Client: The site on this archaeal SAM-dependent methyltransferase is mostly loops, with greasy side chains and prolines lying among aspartates, histidines and arginine. How does a nanobody cover the nonpolar parts without burying polar groups that have no partner?

The target is: MPDEIATLYRIGTVVSVEGDLSTIRVEPDYVDGLYRIDTADYLDILFWIPLDRGVLRVHPHGDPERKLRGVFSTRSPVRPNPIGLTRVKLVSHDGATIVVRGLDALIDTAVVDIKIGEGPTHGN

The starting nanobody is: EVQLVESGGGLVQPGGSLRLSCAASGSLDIVITMAWYRQAPGKGRELVAGIKGDGSISYADSVKGRFTISRDNAKNTLYLQMNSLRPEDTAVYYCAFQTWDLESERFKAYWGQGTLVTVSS

This is the structural model for those sequences.
């Protein structure tokens, strides 16, 4: 049985996507958390992915000819806490919104956290 | 190469019905979300209805009770049944799929080209 430990808050929402640019609107209660965000070049965006949370084994790369692996030994979003994590470039900040490059999330995706990243990295 | 092709748009009188289809060509890896968006002239693109990876379905308040989203996983096809159409439903309708791409281990979003729905008396 899962042990529930905390409530996860939606702190922002993807409100528009134009090409490889996404606009995230931070919820009013959390806007003060963007203070001095524009000193960063890169951010890690953590977002919620509504998936089946009961799956613990997946085929690597989804290939059924490969042996199953536990989800914690993969980058698969199919996992008990399906949190996406994507390193993005911060393009601009204005009030409650930031524009980022490289977030492959649809409009209306719930953002659960934002952290400063240290430059570009390999993969997500 | 994955392509999404919408069909079923057109001109219809208020109170009429249309059924939109969105077929995916090519191989899809893990499909996370399938959704319909719309964009009216001079406005931003907005979510109309979506089917999430946990099976949950959501609708914009403006279309609840009038639109029904459904899918056929065997054919990788997404549908939107639009009933009781109103002039304010006039828009270009887009389907979108968010996937987890297994080879690159990244999320990807695919958008269709859009299909025009015009509701006019």
């Amino acid at each position: 049985m899962p042990d529930e430990i905390a409530t996860l808050y939606r702190i922002g929402t993807v409100v528009s996507v134009e090409g490889d640019l996404s606009t995230i609107r931070v919820e009013p209660d959390y806007v003060d958390g963007l203070y001095r965000i524009d000193t960063a070049d890169y951010l890690d965006i953590l977002f919620w992915i509504p998936l089946d949370r009961g799956v613990l084994r997946v085929h690597p790369h989804g290939d059924p000819e490969r042996k199953l692996r536990g989800v914690f030994s993969t980058r698969s979003p199919v996992r008990p806490n399906p949190i996406g994590l994507t390193r993005v470039k911060l393009v601009s900040h204005d009030g409650a919104t930031i524009v980022v490059r490289g977030l492959d999330a649809l409009i209306d995706t719930a953002v659960v956290d934002i952290k400063i990243g240290e430059g570009p990295t390999h993969g997500n | 190469e994955v392509q999404l092709v919408e069909s079923g748009g057109g001109l219809v009188q208020p109170g009429g019905s249309l059924r939109l289809s969105c077929a995916a060509s090519g191989s899809l890896d893990i499909v996370i979300t399938m959704a319909w968006y719309r964009q009216a002239p001079g406005k931003g693109r907005e979510l109309v209805a979506g089917i999430k990876g946990d099976g949950s379905i959501s609708y914009a308040d403006s279309v609840k009770g009038r639109f029904t989203i459904s899918r056929d996983n065997a054919k990788n096809t997404l549908y939107l049944q639009m009933n009781s159409l109103r002039p304010e439903d006039t828009a270009v309708y887009y389907c979108a799929f968010q996937t987890w791409d297994l080879e690159s281990e990244r999320f990807k979003a695919y958008w269709g080209q859009g299909t025009l729905v015009t509701v006019s008396s």

Consultant: That depends on the fit at each position. The structures and binding outcomes here are all predictions, with no affinity measurements behind them. Numbering runs sequentially along each chain, not by an antibody scheme. Substitutions are always in the binder, and each round is compared with the current lead, initially the starting design.

Client: Would you expect Asp54Leu, in CDR2, to help the binder engage the target?

Consultant: No, it should hinder engagement. Asp54 lies against the target's Pro50 and Leu51 and makes a main-chain hydrogen bond with Pro50. Leucine gives these up and touches the target's Asp52 instead. Even with nonpolar neighbours available, a greasier side chain seems to unsettle the backbone pairing.

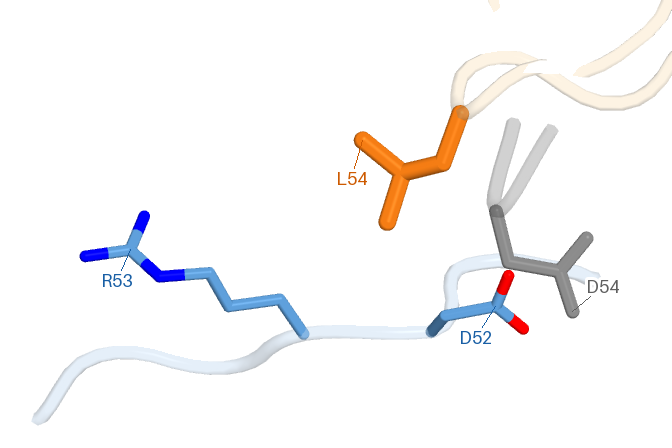
Asp54Leu near target Asp52 and Arg53, with the old binder laid onto the new pose; in close-ups the old side chain is gray, the new one orange and the target's residues blue. Only one of the repeated predictions is pictured each time, with dashes for its possible hydrogen bonds; the description keeps to bonds found in a majority of the models.

Client: Does Leu102Ala, in CDR3, make the binder stick better?

Consultant: No, predicted binding stays roughly where it is. Leucine rests on the target's His61 and Gly62. Alanine loses Gly62 but still touches His61 and hydrogen-bonds to it through the binder's backbone. Leucine's bulk appears dispensable here.

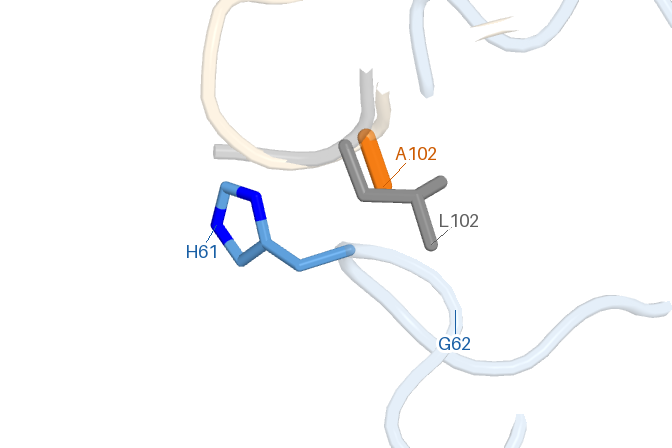
Leu102Ala beside target His61 and Gly62.

Client: Is the binder improved by Phe107Met, also in CDR3?

Consultant: It appears not; predicted binding worsens. The ring sits among the target's Phe47, Ile49, Pro77, Gly84 and Asp104, while methionine reaches only Ile49 and Pro77. A slim, flexible chain probably cannot fill this largely nonpolar hollow as a flat ring does.

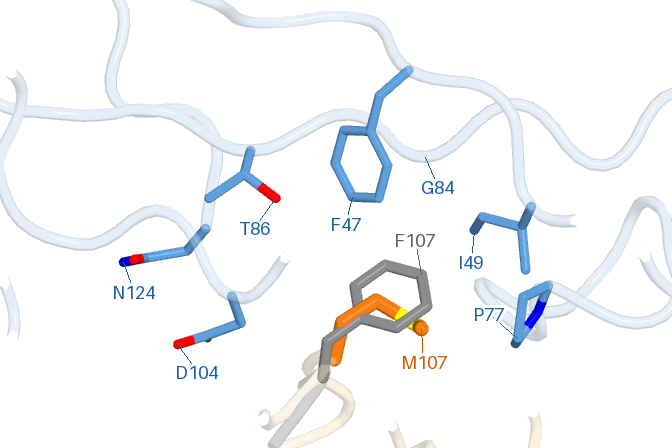
Phe107Met with target Phe47, Ile49, Pro77, Gly84, Thr86, Asp104 and Asn124.

Client: Does Leu102Asn/Phe107Leu weaken or strengthen the grip?

Consultant: It weakens the modelled grip. Asn102 stays against the target's His61 and Gly62, adding a hydrogen bond from its backbone to His61. Leu107 keeps the target's Phe47 and Asp104 but loses Ile49, Pro77 and Gly84. The missing ring is the likelier cause, given the methionine result, though this pair cannot prove it.

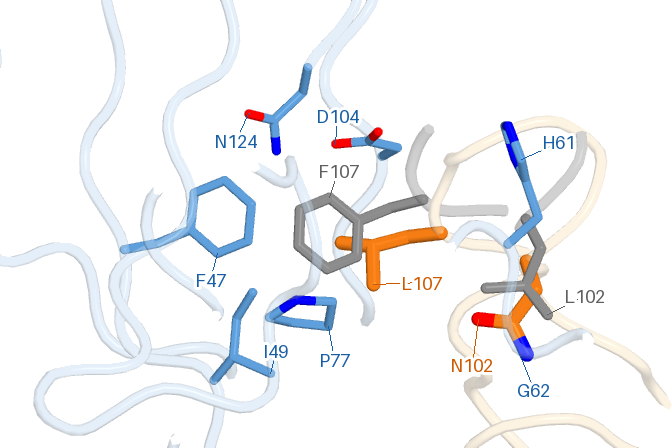
Leu102Asn/Phe107Leu with target Phe47, Ile49, His61, Gly62, Pro77, Asp104 and Asn124.

Client: Does the Lys52Trp variant, in CDR2, bind less well than the current lead?

Consultant: No, it is predicted to bind about as well. Both side chains lean on the target's Pro50. Elsewhere, the binder's Arg106 and Phe107 gain hydrogen bonds to target Gly102 and Asp104, while its Ile32 loses target Ile49 and its Trp111 loses target Leu106. These may cancel out, and the starting design stays the lead.

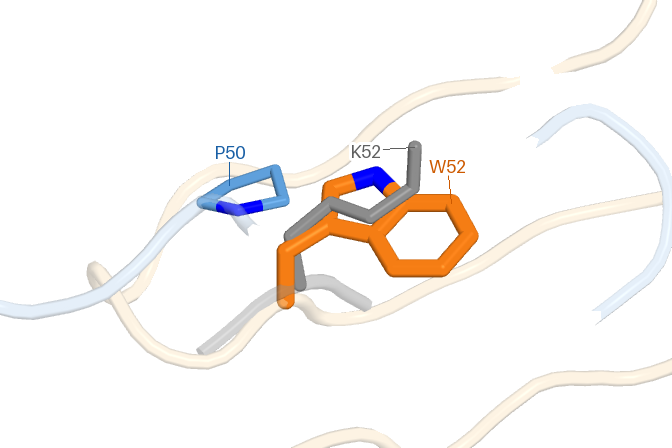
Lys52Trp against target Pro50.

Client: Evaluate Gly53Leu, in CDR2: better binder, worse binder or equivalent?

Consultant: A worse binder, by prediction. Gly53 makes a main-chain hydrogen bond with the target's Pro50. Leucine touches the target's Leu51, but that bond disappears, as does the neighbouring Asp54's hold on Pro50. Having no side chain, glycine probably allows a close approach or a backbone shape that leucine cannot.

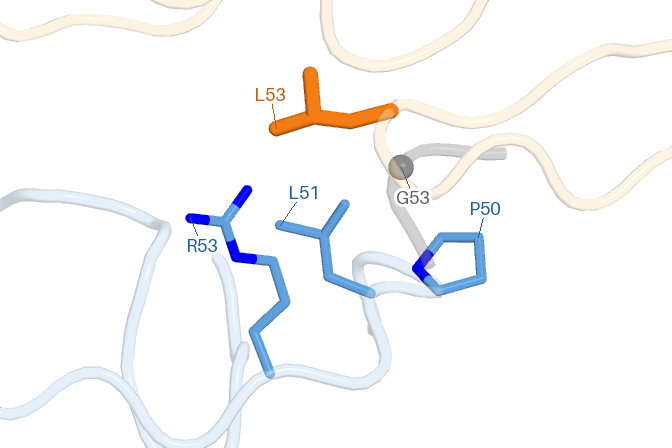
Gly53Leu near target Pro50, Leu51 and Arg53.

Client: Would you expect Ala109Asp, in CDR3, to help?

Consultant: No, it should hinder engagement severely. Alanine only grazes the target's Leu106, and the variant has no reliable modelled placement, so its contacts are unknown. A carboxylate may be costly beside that leucine and the target's acidic Asp104.

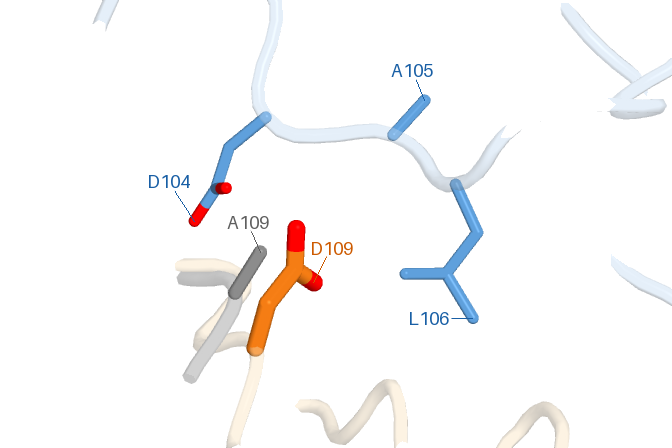
Ala109Asp near target Asp104, Ala105 and Leu106.

Client: Does Ala96Ile/Gln98Met, in CDR3, make it stick better?

Consultant: No, it makes predicted binding far worse. Both original residues touch the target's Leu106, and Gln98 also hydrogen-bonds to the backbone of target Asp104. No trustworthy complex emerges for the variant. Crowding at 96 or loss of the amide at 98 could each be responsible.

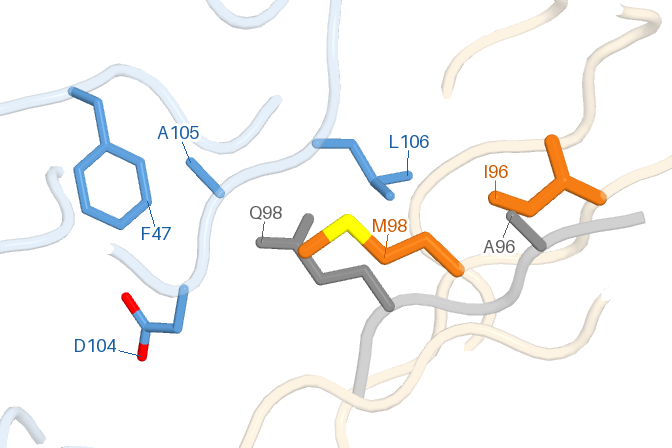
Ala96Ile/Gln98Met with target Phe47, Asp104, Ala105 and Leu106.

Client: Is the binder improved by Gly53Leu/Ala96Met?

Consultant: It appears not; predicted binding worsens greatly. Gly53 normally pairs with target Pro50 and Ala96 touches target Leu106, but the variant's position is too uncertain to read. Gly53Leu alone does less harm, which suggests that methionine adds trouble, perhaps for lack of room.

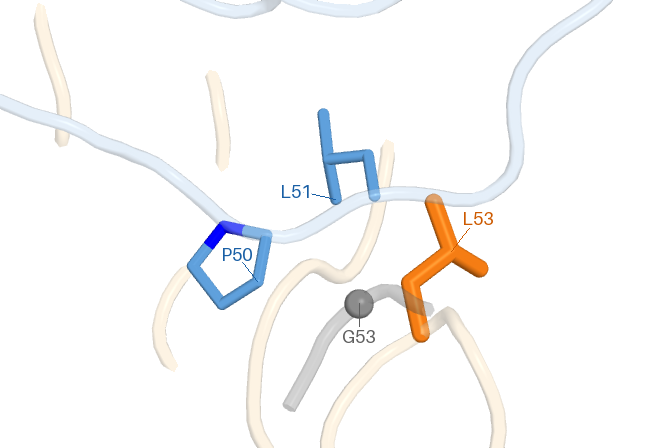
The Gly53Leu substitution of this pair, near target Pro50 and Leu51.

Client: Does Asp54Tyr/Phe107Leu weaken or strengthen the grip?

Consultant: It weakens it in the prediction. The pair replaces both a residue bonded to target Pro50 and the ring between target Phe47, Ile49 and Pro77. Without a dependable model of the new complex, I cannot divide the blame.

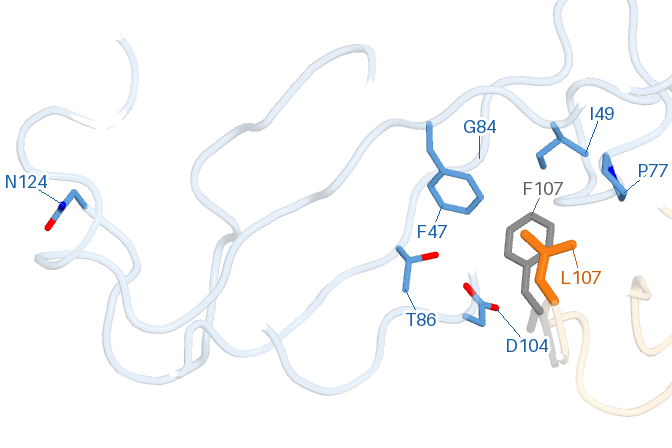
The Phe107Leu substitution of this pair, with target Phe47, Ile49, Pro77, Gly84, Thr86, Asp104 and Asn124.

Client: Does the Gln98Ile variant bind less well than the current lead?

Consultant: Yes, it is expected to bind far less well. Glutamine both touches target Leu106 and bonds to the backbone of target Asp104. Isoleucine has no group for that bond, and branches near its own backbone. The variant's placement is unresolved, but with the earlier methionine pair it suggests that a nonpolar chain cannot stand in for this amide.

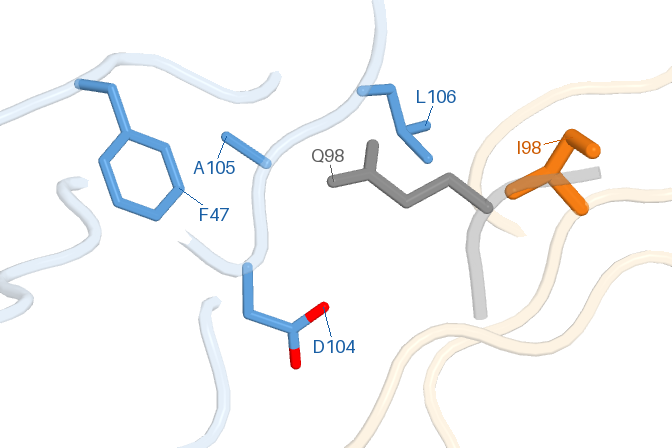
Gln98Ile near target Phe47, Asp104, Ala105 and Leu106.

Client: Evaluate Glu103Arg, in CDR3: better, worse or equivalent?

Consultant: A better binder in the prediction, and it becomes the current lead. Either residue merely brushes the target's His61, so local contacts do not explain the gain. Further off, the binder's Ala109 meets target Asp104 and its Trp111 meets target Ile107, though the latter also happens in weaker variants.

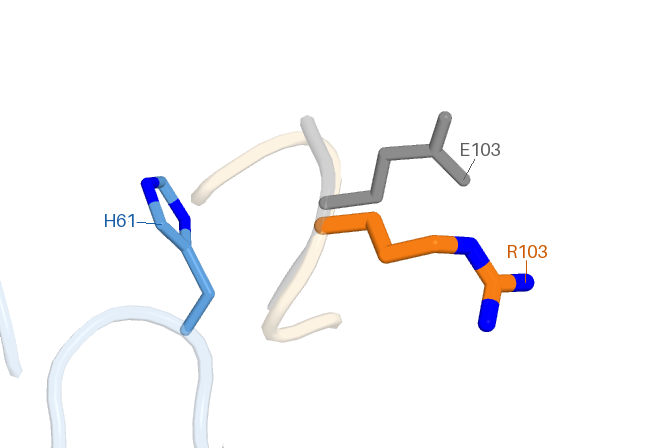
Glu103Arg beside target His61.

Client: Would you expect Ile32Val/Lys52Tyr, in CDR1 and CDR2, to help?

Consultant: Yes, it should help, and both substitutions join Arg103 in the current lead. Valine keeps isoleucine's contacts with target Ile49 and Leu51, and tyrosine takes over lysine's place on target Pro50. The binder's Arg106 bonds to the backbone of target Gly102, and its Arg106 and Phe107 gain interactions with target Asp104. Meanwhile its Gln98 bond, Ala96 contact and Phe107 contact with target Gly84 drop out. Aromatic rings often sit well on proline, but tryptophan alone brings no gain, and neither substitution can be credited separately.

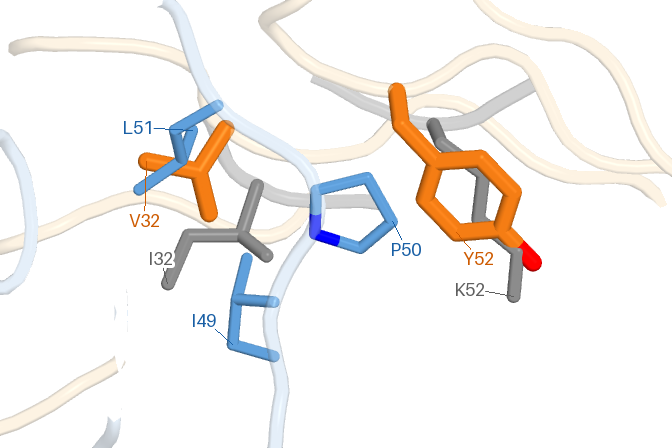
Ile32Val/Lys52Tyr with target Ile49, Pro50 and Leu51.

Client: Does Leu102Asp make it stick better?

Consultant: Yes, it improves predicted binding and is carried forward. In this lead, Leu102 touches the target's Pro60 and His61. Aspartate keeps both and hydrogen-bonds to the backbone and side chain of His61. The binder's Glu105 also forms a salt bridge with target Arg75, and its Ile30 reaches target Gly62. Since alanine is tolerated here, the gain plausibly comes from giving the histidine loop a polar partner.

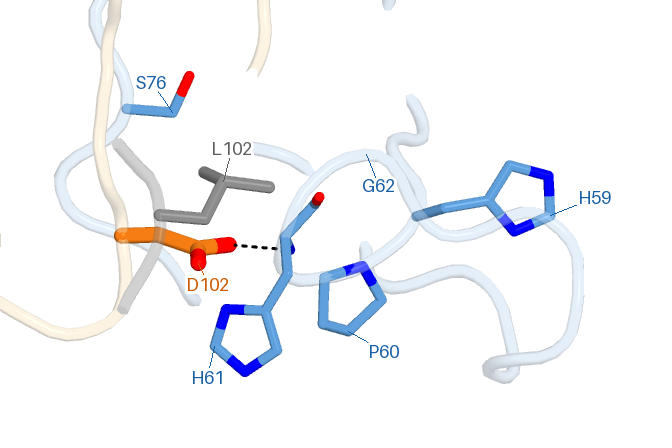
Leu102Asp with target His59, Pro60, His61, Gly62 and Ser76.

Client: Is the binder improved by Arg103Glu, restoring the original residue?

Consultant: It appears not; predicted binding hardly changes, so Arg103 stays. Both residues touch target His61, although with glutamate the binder's Asp102 loses a hydrogen bond to it. Arginine's earlier advantage seems to depend on its surroundings, which argues against a simple need for positive charge.

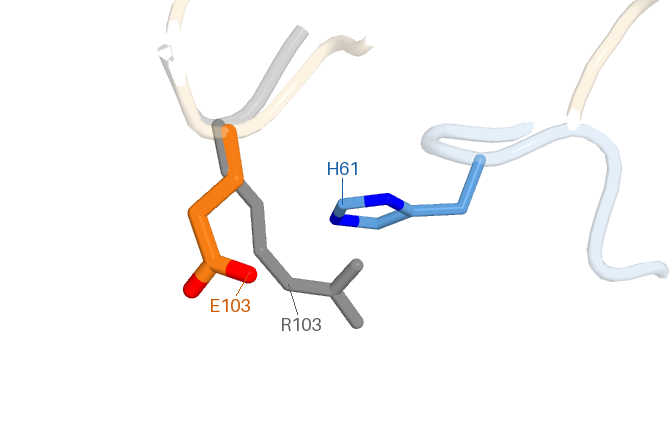
Arg103Glu beside target His61.

Client: Does Val31Leu/Trp100Tyr, in CDR1 and CDR3, weaken or strengthen the grip?

Consultant: Neither; the modelled grip is essentially unchanged, and the lead stands. Position 31 has no lasting target contact either way. Tyr100 covers target Arg75, Ser76 and Pro77 as tryptophan does and adds a bond to the Arg75 backbone. That may be offset by the binder's Ile30 leaving target Gly62 and its Asp102 leaving target Pro60.

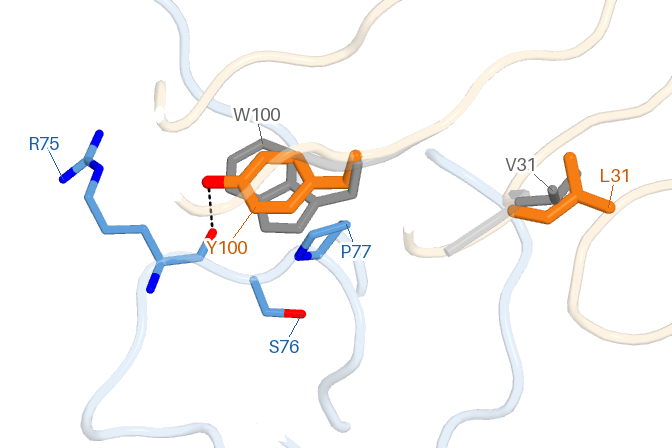
Val31Leu/Trp100Tyr with target Arg75, Ser76 and Pro77.

Client: Which design comes out best overall?

Consultant: The one carrying Ile32Val/Lys52Tyr/Leu102Asp/Glu103Arg. It is predicted to bind far better than the start, with a confidently modelled interface in which the Gln98 hydrogen bond is present again.

Its sequence is: EVQLVESGGGLVQPGGSLRLSCAASGSLDIVVTMAWYRQAPGKGRELVAGIYGDGSISYADSVKGRFTISRDNAKNTLYLQMNSLRPEDTAVYYCAFQTWDDRSERFKAYWGQGTLVTVSS

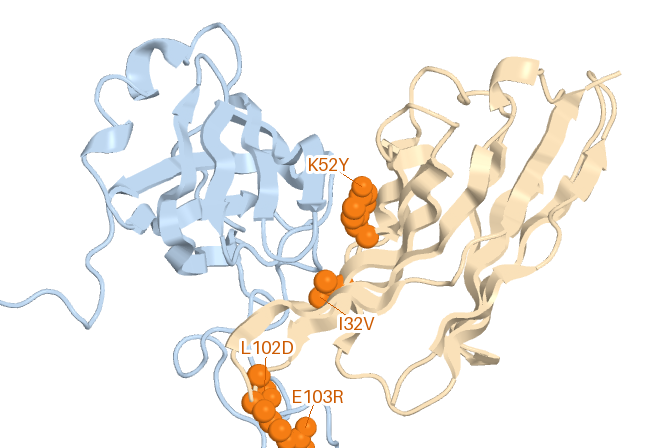
The whole final complex, with the target pale blue, the binder pale orange and the side chains that differ from the start as orange spheres.

Client: So what does this target want from a binder?

Consultant: The predictions favor aromatic cover for its nonpolar patches and well-placed polar partners for its loops. In the binder, that means Phe107 against target Phe47, Ile49 and Pro77, and an aromatic residue at 100 over target Arg75 to Pro77. Gly53 and Asp54 pair with the backbone of target Pro50, with Val32 and Tyr52 alongside. Gln98 bonds to the backbone of target Asp104, and Asp102 to target His61. Framework Tyr37 and Arg45 hold target Ile107, while Glu105 and Arg106 form salt bridges with target Arg75 and Asp104, though these four are never varied.

Binder positions 31, 52 and 103 look more forgiving. The predictions disfavor losing the ring at 107, bulky replacements at 53 or 54, nonpolar residues at 98, aspartate at 109 and probably larger side chains at 96. Here, extra hydrophobic bulk appears a poor trade for a well-placed hydrogen bond.